The starting design is a 93-residue minibinder that rests two helices against the strands and loops of its target, a zinc finger CHC2-type domain-containing protein from Mucilaginibacter.

Target sequence: MSASHSLSPVQADLVRIVSKYVLLEESRRNLKGRCPFHKDQATSLMVSPEKNIFQCFGCGKGGGPVEFVMAIEHKTREEAIQMIAASHA

Starting design: SLARKEADLLRARRLFARIIRRARKIPGGISKRGKRLADDLKSILMTYEPSQYAEFKSLMKDFKAEVFDGMSDEQKKQFLADEKEIMALLAAQ

The two are predicted to dock like this:
């Protein structure tokens, strides 16, 4: 038996998504790690579980779950939405 | 207007990212205290609430004090412009 959860891609759990690609450590109310979008020599990537957003303070990339999947998988917005939906099926 | 407020916060975070990127390039890089102040500023920007304006302003002043003397004249000019825009964006929240 499976329970079907319908989440809009904007509401998908960003921490879960980012954790597949980045080792995250706690930083106060946020999480931080090495940014996968540039050659990061520090822990420039921050993820807010509360706001469900990320921001790299090294390269400037930021946004929500869709923006992260678009950037990390090199996908269009539509493709990223489909990937997020499939991962929650 | 909710969309506008979210766009302004994204802009503010990107402007601070630019400040950090430039500060990392000064001779000797950012001090340990400067890195702690930067982390606090980043954390506030990630979950910003208008009640945090005074705290952010105070931390930004302290962070500026940690990095400013190491900057070239052009870097100082850019820092001040970016700082001013960040503060305006946060004040409008």
């Amino acid at each position: 038996m499976s329970a079907s959860h319908s989440l809009s891609p904007v509401q998908a759990d960003l921490v879960r998504i980012v954790s597949k690609y980045v080792l995250l450590e706690e930083s106060r109310r946020n999480l931080k790690g090495r940014c996968p979008f540039h050659k990061d020599q520090a822990t420039s990537l921050m993820v807010s579980p509360e706001k469900n957003i990320f921001q790299c303070f090294g390269c400037g990339k930021g946004g929500g779950p869709v923006e992260f999947v678009m950037a990390i998988e090199h996908k269009t917005r539509e493709e990223a939405i489909q990937m997020i939906a499939a991962s929650h099926a | 207007s909710l969309a506008r407020k979210e766009a302004d916060l994204l802009r503010a975070r990107r402007l601070f990212a630019r400040i950090i990127r430039r500060a990392r390039k000064i001779p000797g890089g950012i001090s340990k205290r400067g890195k702690r102040l930067a982390d606090d500023l980043k954390s506030i920007l990630m979950t910003y609430e208008p009640s945090q304006y005074a705290e952010f302003k105070s931390l930004m002043k302290d962070f500026k004090a940690e990095v400013f003397d190491g900057m070239s004249d052009e870097q100082k000019k850019q820092f001040l412009a970016d700082e001013k825009e960040i503060m305006a964006l946060l004040a409008a929240q």

On the binder's first helix, R13, F16 and A17 gather around target F57. On its second, M46 nestles among target M46, V47, S48, I53, F54, Q55 and F57. Notice that each chain has an M46. Binder D39, D40 and E49 form salt bridges with target K32, R28 and K51, respectively. Every structure here is generated by a model, and every effect on binding is predicted from those structures, not measured.

## Glutamine at 46, tryptophan at 47

With M to Q at position 46 and T to W at position 47, is the binder predicted to become less sticky? Yes, far less. Beforehand, binder M46 lies against the target's strands, while T47 hydrogen-bonds to target R29 and touches K51. The candidate has no reliable placement, so we cannot apportion the blame.

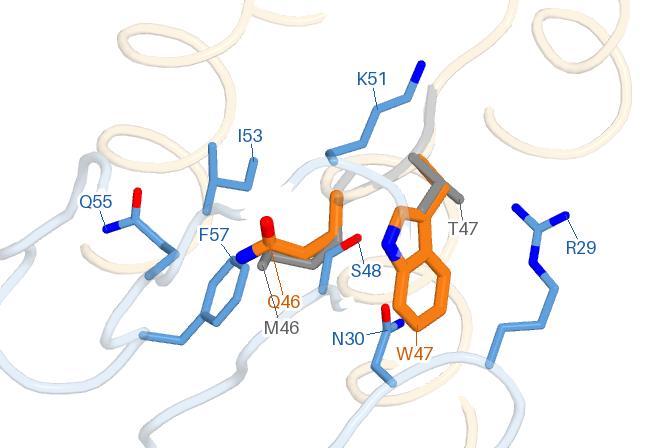
M to Q at position 46 and T to W at position 47, overlaid on the earlier pose (old side chains gray, new orange), with target residues including R29, K51 and F57 in blue. These views use one predicted model apiece and draw its polar contacts as dashes; the text goes by what most predictions agree on, which may be fewer bonds.

## Arginine at 46 and 49

Does the candidate with M to R at position 46 and E to R at position 49 retain less predicted affinity than the best design so far? Yes, much less. Its pose is uncertain, but one arginine would bring charge into methionine's largely nonpolar site, and the other would replace a salt bridge to target K51 with possible repulsion.

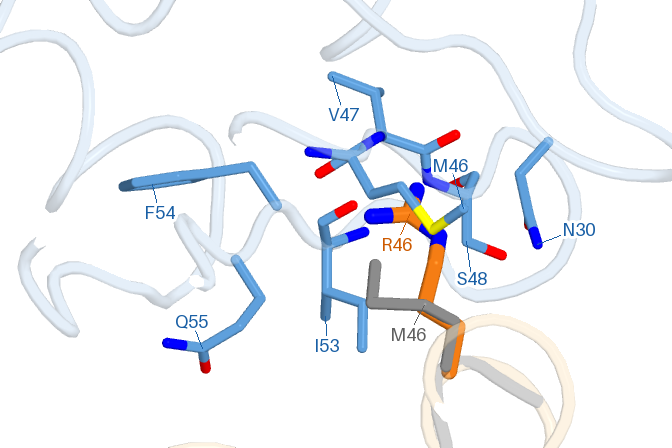
M to R at position 46, overlaid on the earlier pose near target M46, V47 and I53.

## Aspartate at 46

True or false: M to D at position 46 would cost the binder some predicted binding? True, a great deal. Methionine's broad contact gives way to no dependable pose. Short, charged aspartate is probably a poor substitute for a long, greasy side chain.

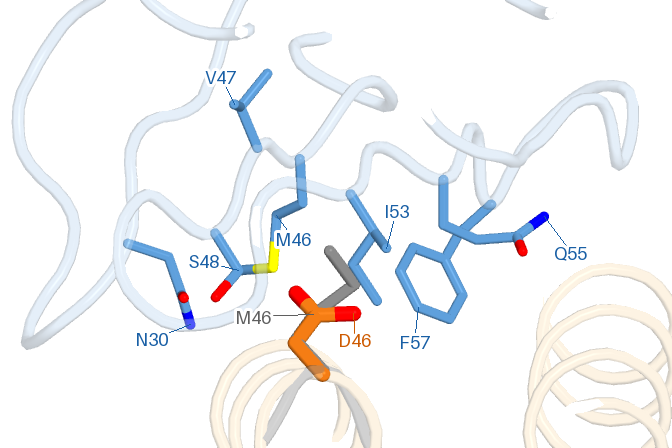
M to D at position 46, overlaid on the earlier pose near target M46, I53 and F57.

## Glutamate at 46

Which direction does computed affinity move with M to E at position 46? Sharply downward. Glutamate still meets target M46 and I53 and hydrogen-bonds to the Q55 backbone, but leaves V47, S48, F54 and F57. New hydrogen bonds here and elsewhere apparently cannot repay the lost packing and the cost of burying a charge.

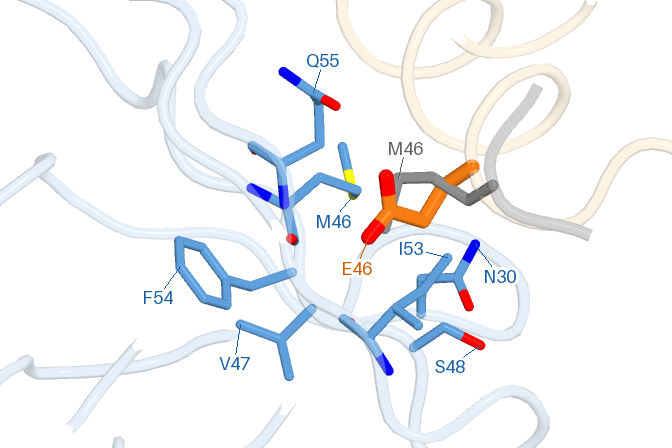
M to E at position 46, with target M46, I53 and Q55.

## Serine at 46

Compared with the best design so far, does M to S at position 46 improve predicted binding? No, it declines steeply. Where methionine fits snugly, serine only grazes target N30, M46, K51, I53 and F57. Serine is neutral, which suggests that avoiding charge is not enough.

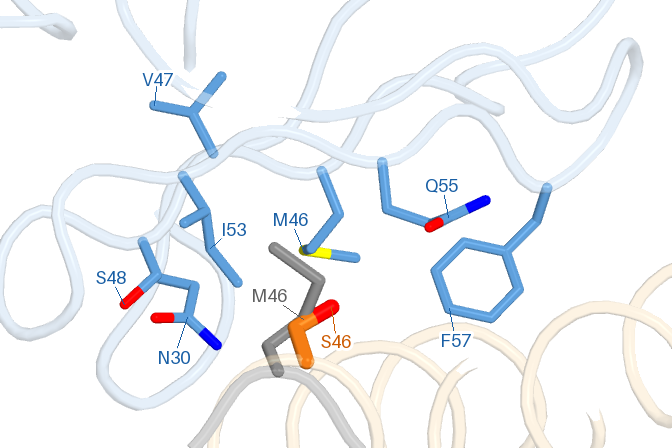
M to S at position 46, with target N30, M46, I53 and F57.

## Isoleucine at 49

With E to I at position 49, is the binder expected to become less sticky? No, about equally sticky. This loop residue gives up its salt bridge to target K51, and isoleucine finds no lasting partner. The bridge seems to add little, as is common when water competes for both charges.

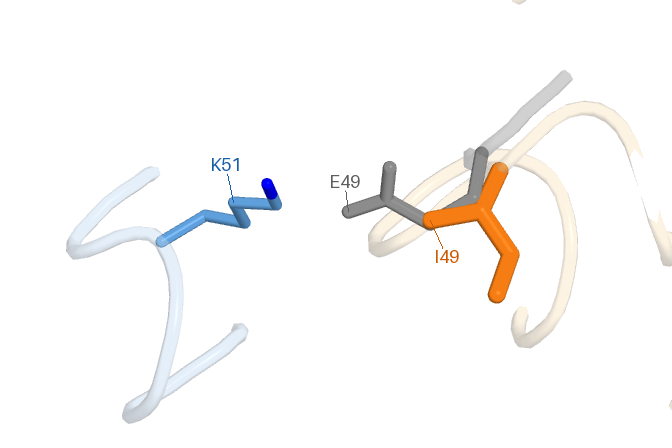
E to I at position 49, with target K51.

## Leucine at 24, isoleucine at 42

Does the candidate with R to L at position 24 and K to I at position 42 retain less modelled affinity? Yes, it retains less. On the first helix, leucine cannot keep arginine's hydrogen bond to target S44. On the second, isoleucine leans on target M46 and F57, as lysine does. Either the missing bond or the altered shape could be responsible.

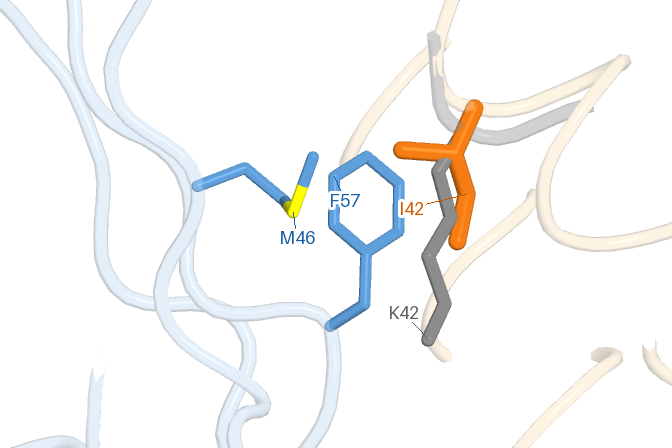
K to I at position 42, with target M46 and F57.

## Alanine at 10, histidine at 42

True or false: L to A at position 10 with K to H at position 42 would cost some predicted binding? True, binding is lost. On the first helix, leucine brushes target Q55 and G62, and alanine only Q55. Histidine keeps lysine's partners, target M46 and F57. These small contact changes do not explain the decline.

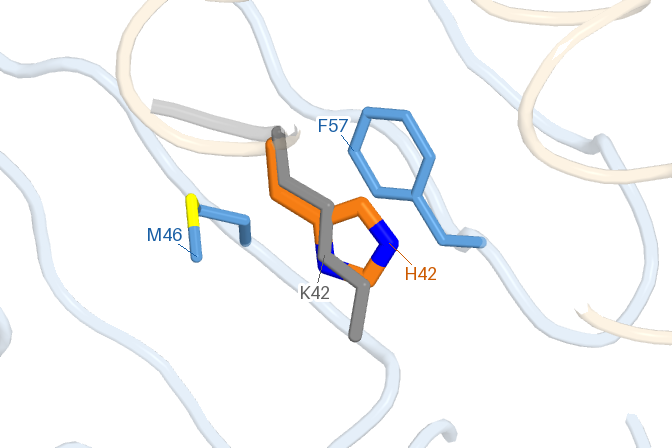
K to H at position 42, with target M46 and F57.

## Histidine at 46, tryptophan at 49

Which way does predicted affinity move with M to H at position 46 and E to W at position 49? Far downward. No trustworthy pose shows what replaces methionine's packing or the bridge to target K51. Since that bridge appears dispensable, histidine is the likelier cause, though neither edit is tested alone.

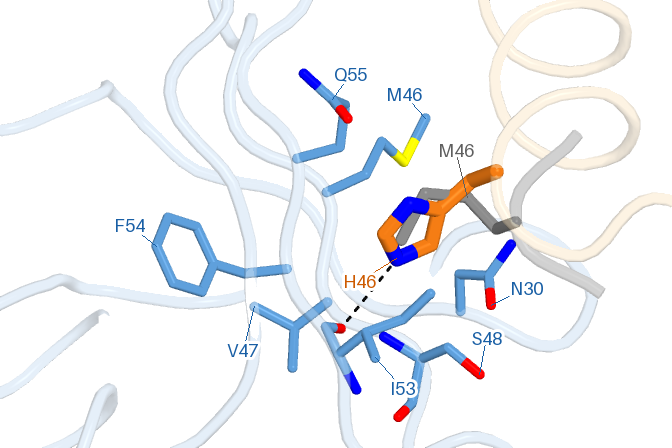
M to H at position 46, with target M46, I53 and F54.

## Tryptophan at 46

Against the best design so far, does M to W at position 46 improve computed binding? No, it falls a long way. The model cannot place this candidate with confidence. Tryptophan is hydrophobic, but its broad, rigid rings probably cannot follow the surface around target I53 and F54 as flexible methionine does.

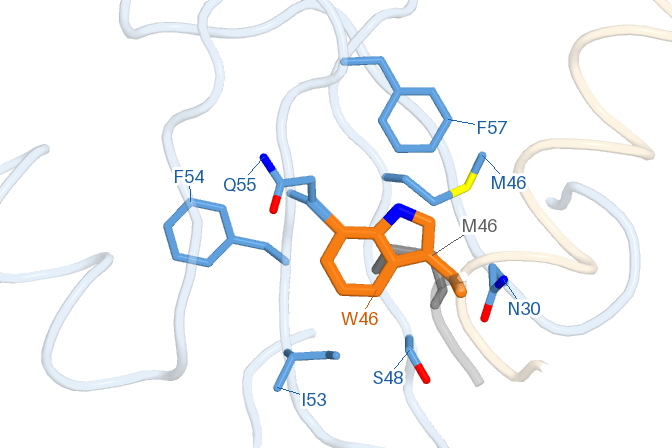
M to W at position 46, with target I53, F54 and F57.

## Glutamine at 46

With only M to Q at position 46, is the binder predicted to become less sticky? Yes, far less. Glutamine contacts target N30, M46, S48 and I53 and hydrogen-bonds to the target's M46 backbone, but loses V47, F54, Q55 and F57. It is close to methionine in size, so its polar tip is the likely problem.

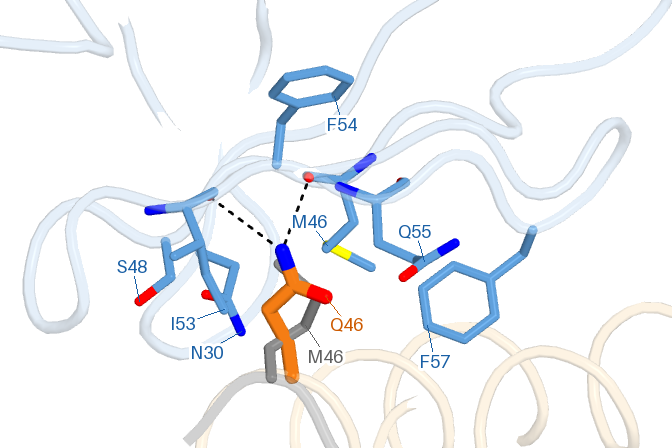
M to Q at position 46, with target N30, M46, S48 and I53.

## Aspartate at 17, leucine at 24

Does the candidate with A to D at position 17 and R to L at position 24 retain less predicted affinity? Yes, less. Aspartate keeps alanine's contact with target F57 and adds G58, but puts a charge beside an aromatic ring. Binder F16 loses that ring as L45 gains it, and position 24 again loses its bond to target S44. Both edits may contribute.

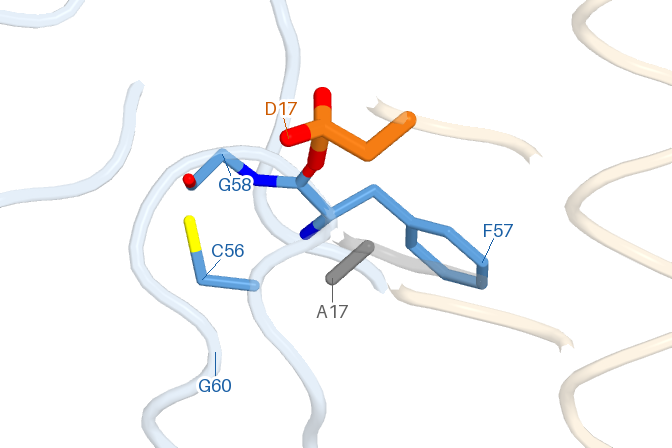
A to D at position 17, with target F57 and G58.

## Aspartate at 13

True or false: R to D at position 13 would cost some modelled binding? True, it weakens. Arginine lies along target Q55 and F57, whereas aspartate reaches only F57. Despite contacts gained on the binder's second helix, a short acid seems ill suited to this patch.

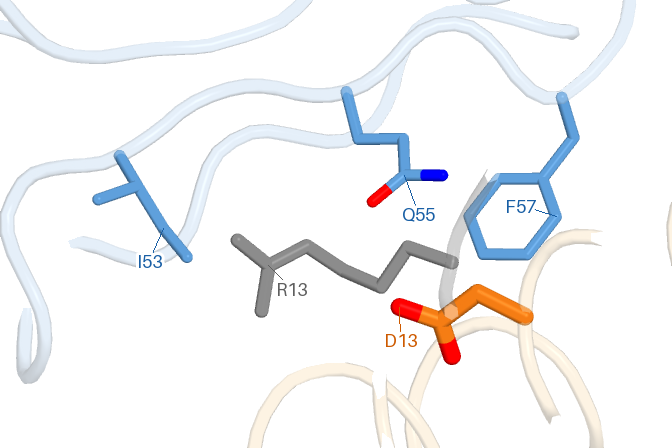
R to D at position 13, with target I53, Q55 and F57.

## Alanine at 10

Which direction does predicted affinity move with L to A at position 10 alone? Strongly upward, and this becomes the best design so far. Alanine keeps leucine's faint touch on target Q55 and drops G62, while binder T47 stops resting against target K51. The contacts do not explain the gain; perhaps a smaller side chain lets the helix settle better. The earlier candidate carrying this alanine differs only by K to H at position 42, which now looks costly.

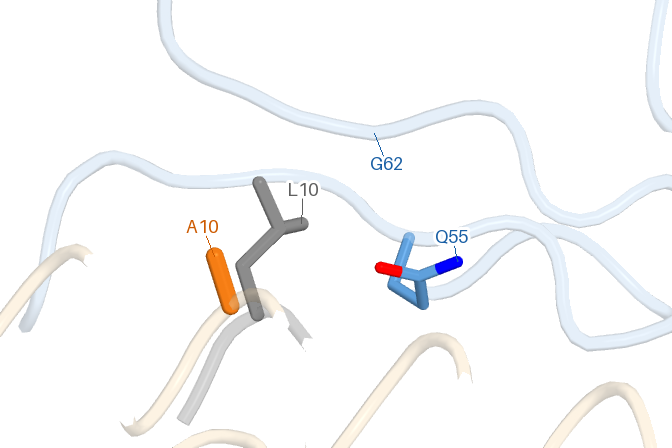
L to A at position 10, with target Q55 and G62.

## Serine at 17, leucine at 48

With binder A10 carried forward, do A to S at position 17 and Y to L at position 48 improve predicted binding? No, it declines. Serine meets target F57, as alanine does, but is more polar. In the loop, leucine loses tyrosine's light contact with target K51. Binder E49 also parts from K51, and binder R13 from target I53. We cannot single out either edit.

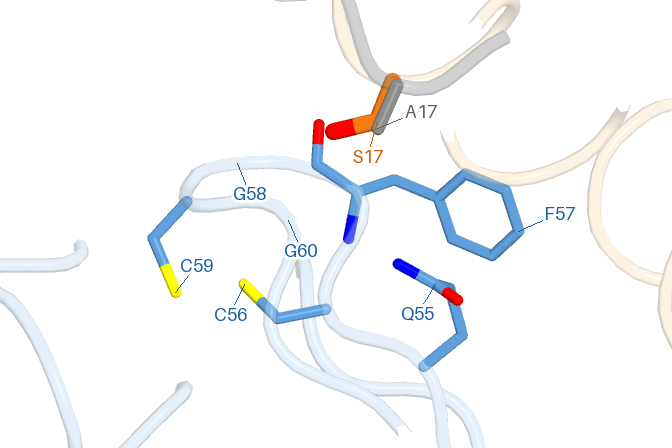
A to S at position 17, with target Q55, F57 and G58.

## Leucine at 13

With R to L at position 13, is the binder expected to become less sticky? No, about equally sticky, so arginine stays. In the best design so far, arginine lies against target I53 and Q55; leucine meets Q55 and F57. Recalling aspartate's result, we can infer that a stretch of hydrocarbon matters more here than positive charge.

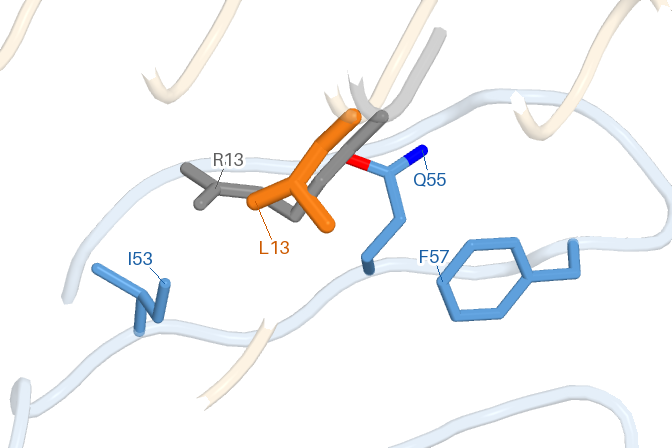
R to L at position 13, with target I53, Q55 and F57.

## Serine at 40, asparagine at 43

Does the candidate with D to S at position 40 and S to N at position 43 retain less predicted affinity than the best design so far? No, it holds more, and both second-helix edits are kept. Position 40 trades its salt bridge with target R28 for a hydrogen bond. At 43, serine only skims target R28, N30 and M46, whereas asparagine hydrogen-bonds to S27 and N30 and presses against R28 and M46. Binder R24 and D39 also regain their links to target S44 and K32. Asparagine's longer reach plausibly helps, but the credit belongs to the pair.

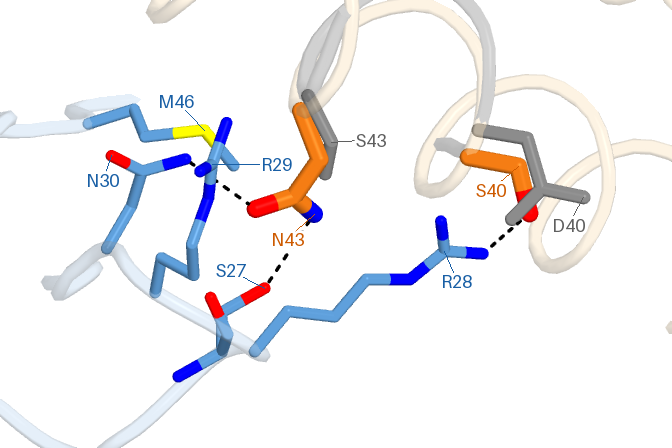
D to S at position 40 and S to N at position 43, with target S27, R28, N30 and M46.

## What the predictions favor

The best design overall combines L to A at position 10, D to S at position 40 and S to N at position 43. It has a confidently modelled interface and is predicted to bind far better than the start.

Final design: SLARKEADLARARRLFARIIRRARKIPGGISKRGKRLADSLKNILMTYEPSQYAEFKSLMKDFKAEVFDGMSDEQKKQFLADEKEIMALLAAQ

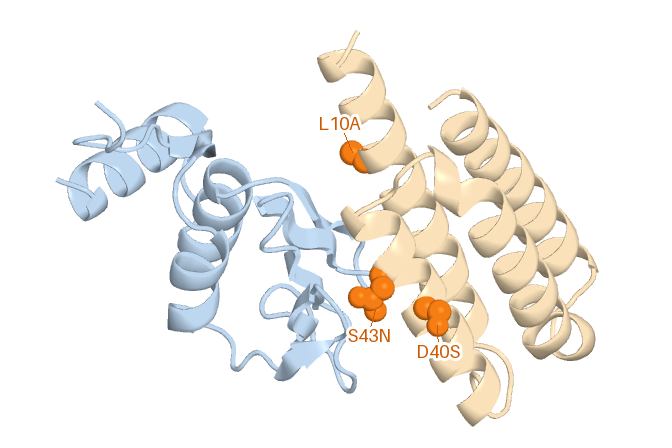
The final complex, with the target pale blue, the binder pale orange and side chains that differ from the start as orange spheres.

So what does this target want from a binder? Above all, the predictions favor flexible, nonpolar methionine at position 46, spread across the target's strands. Every replacement tried, whether charged, polar or bulky, fares far worse.

Around target Q55 and F57, they favor a binder with small alanine at 10, arginine or leucine rather than aspartate at 13, and lysine rather than histidine at 42. Keeping binder A17 and R24 looks prudent, although that evidence comes from paired edits. Facing target S27, R28 and N30, they favor neutral hydrogen-bonding side chains, serine at 40 together with asparagine at 43. The salt bridge from binder position 49 appears optional, while trading the packing at 46 for a hydrogen bond is something to avoid.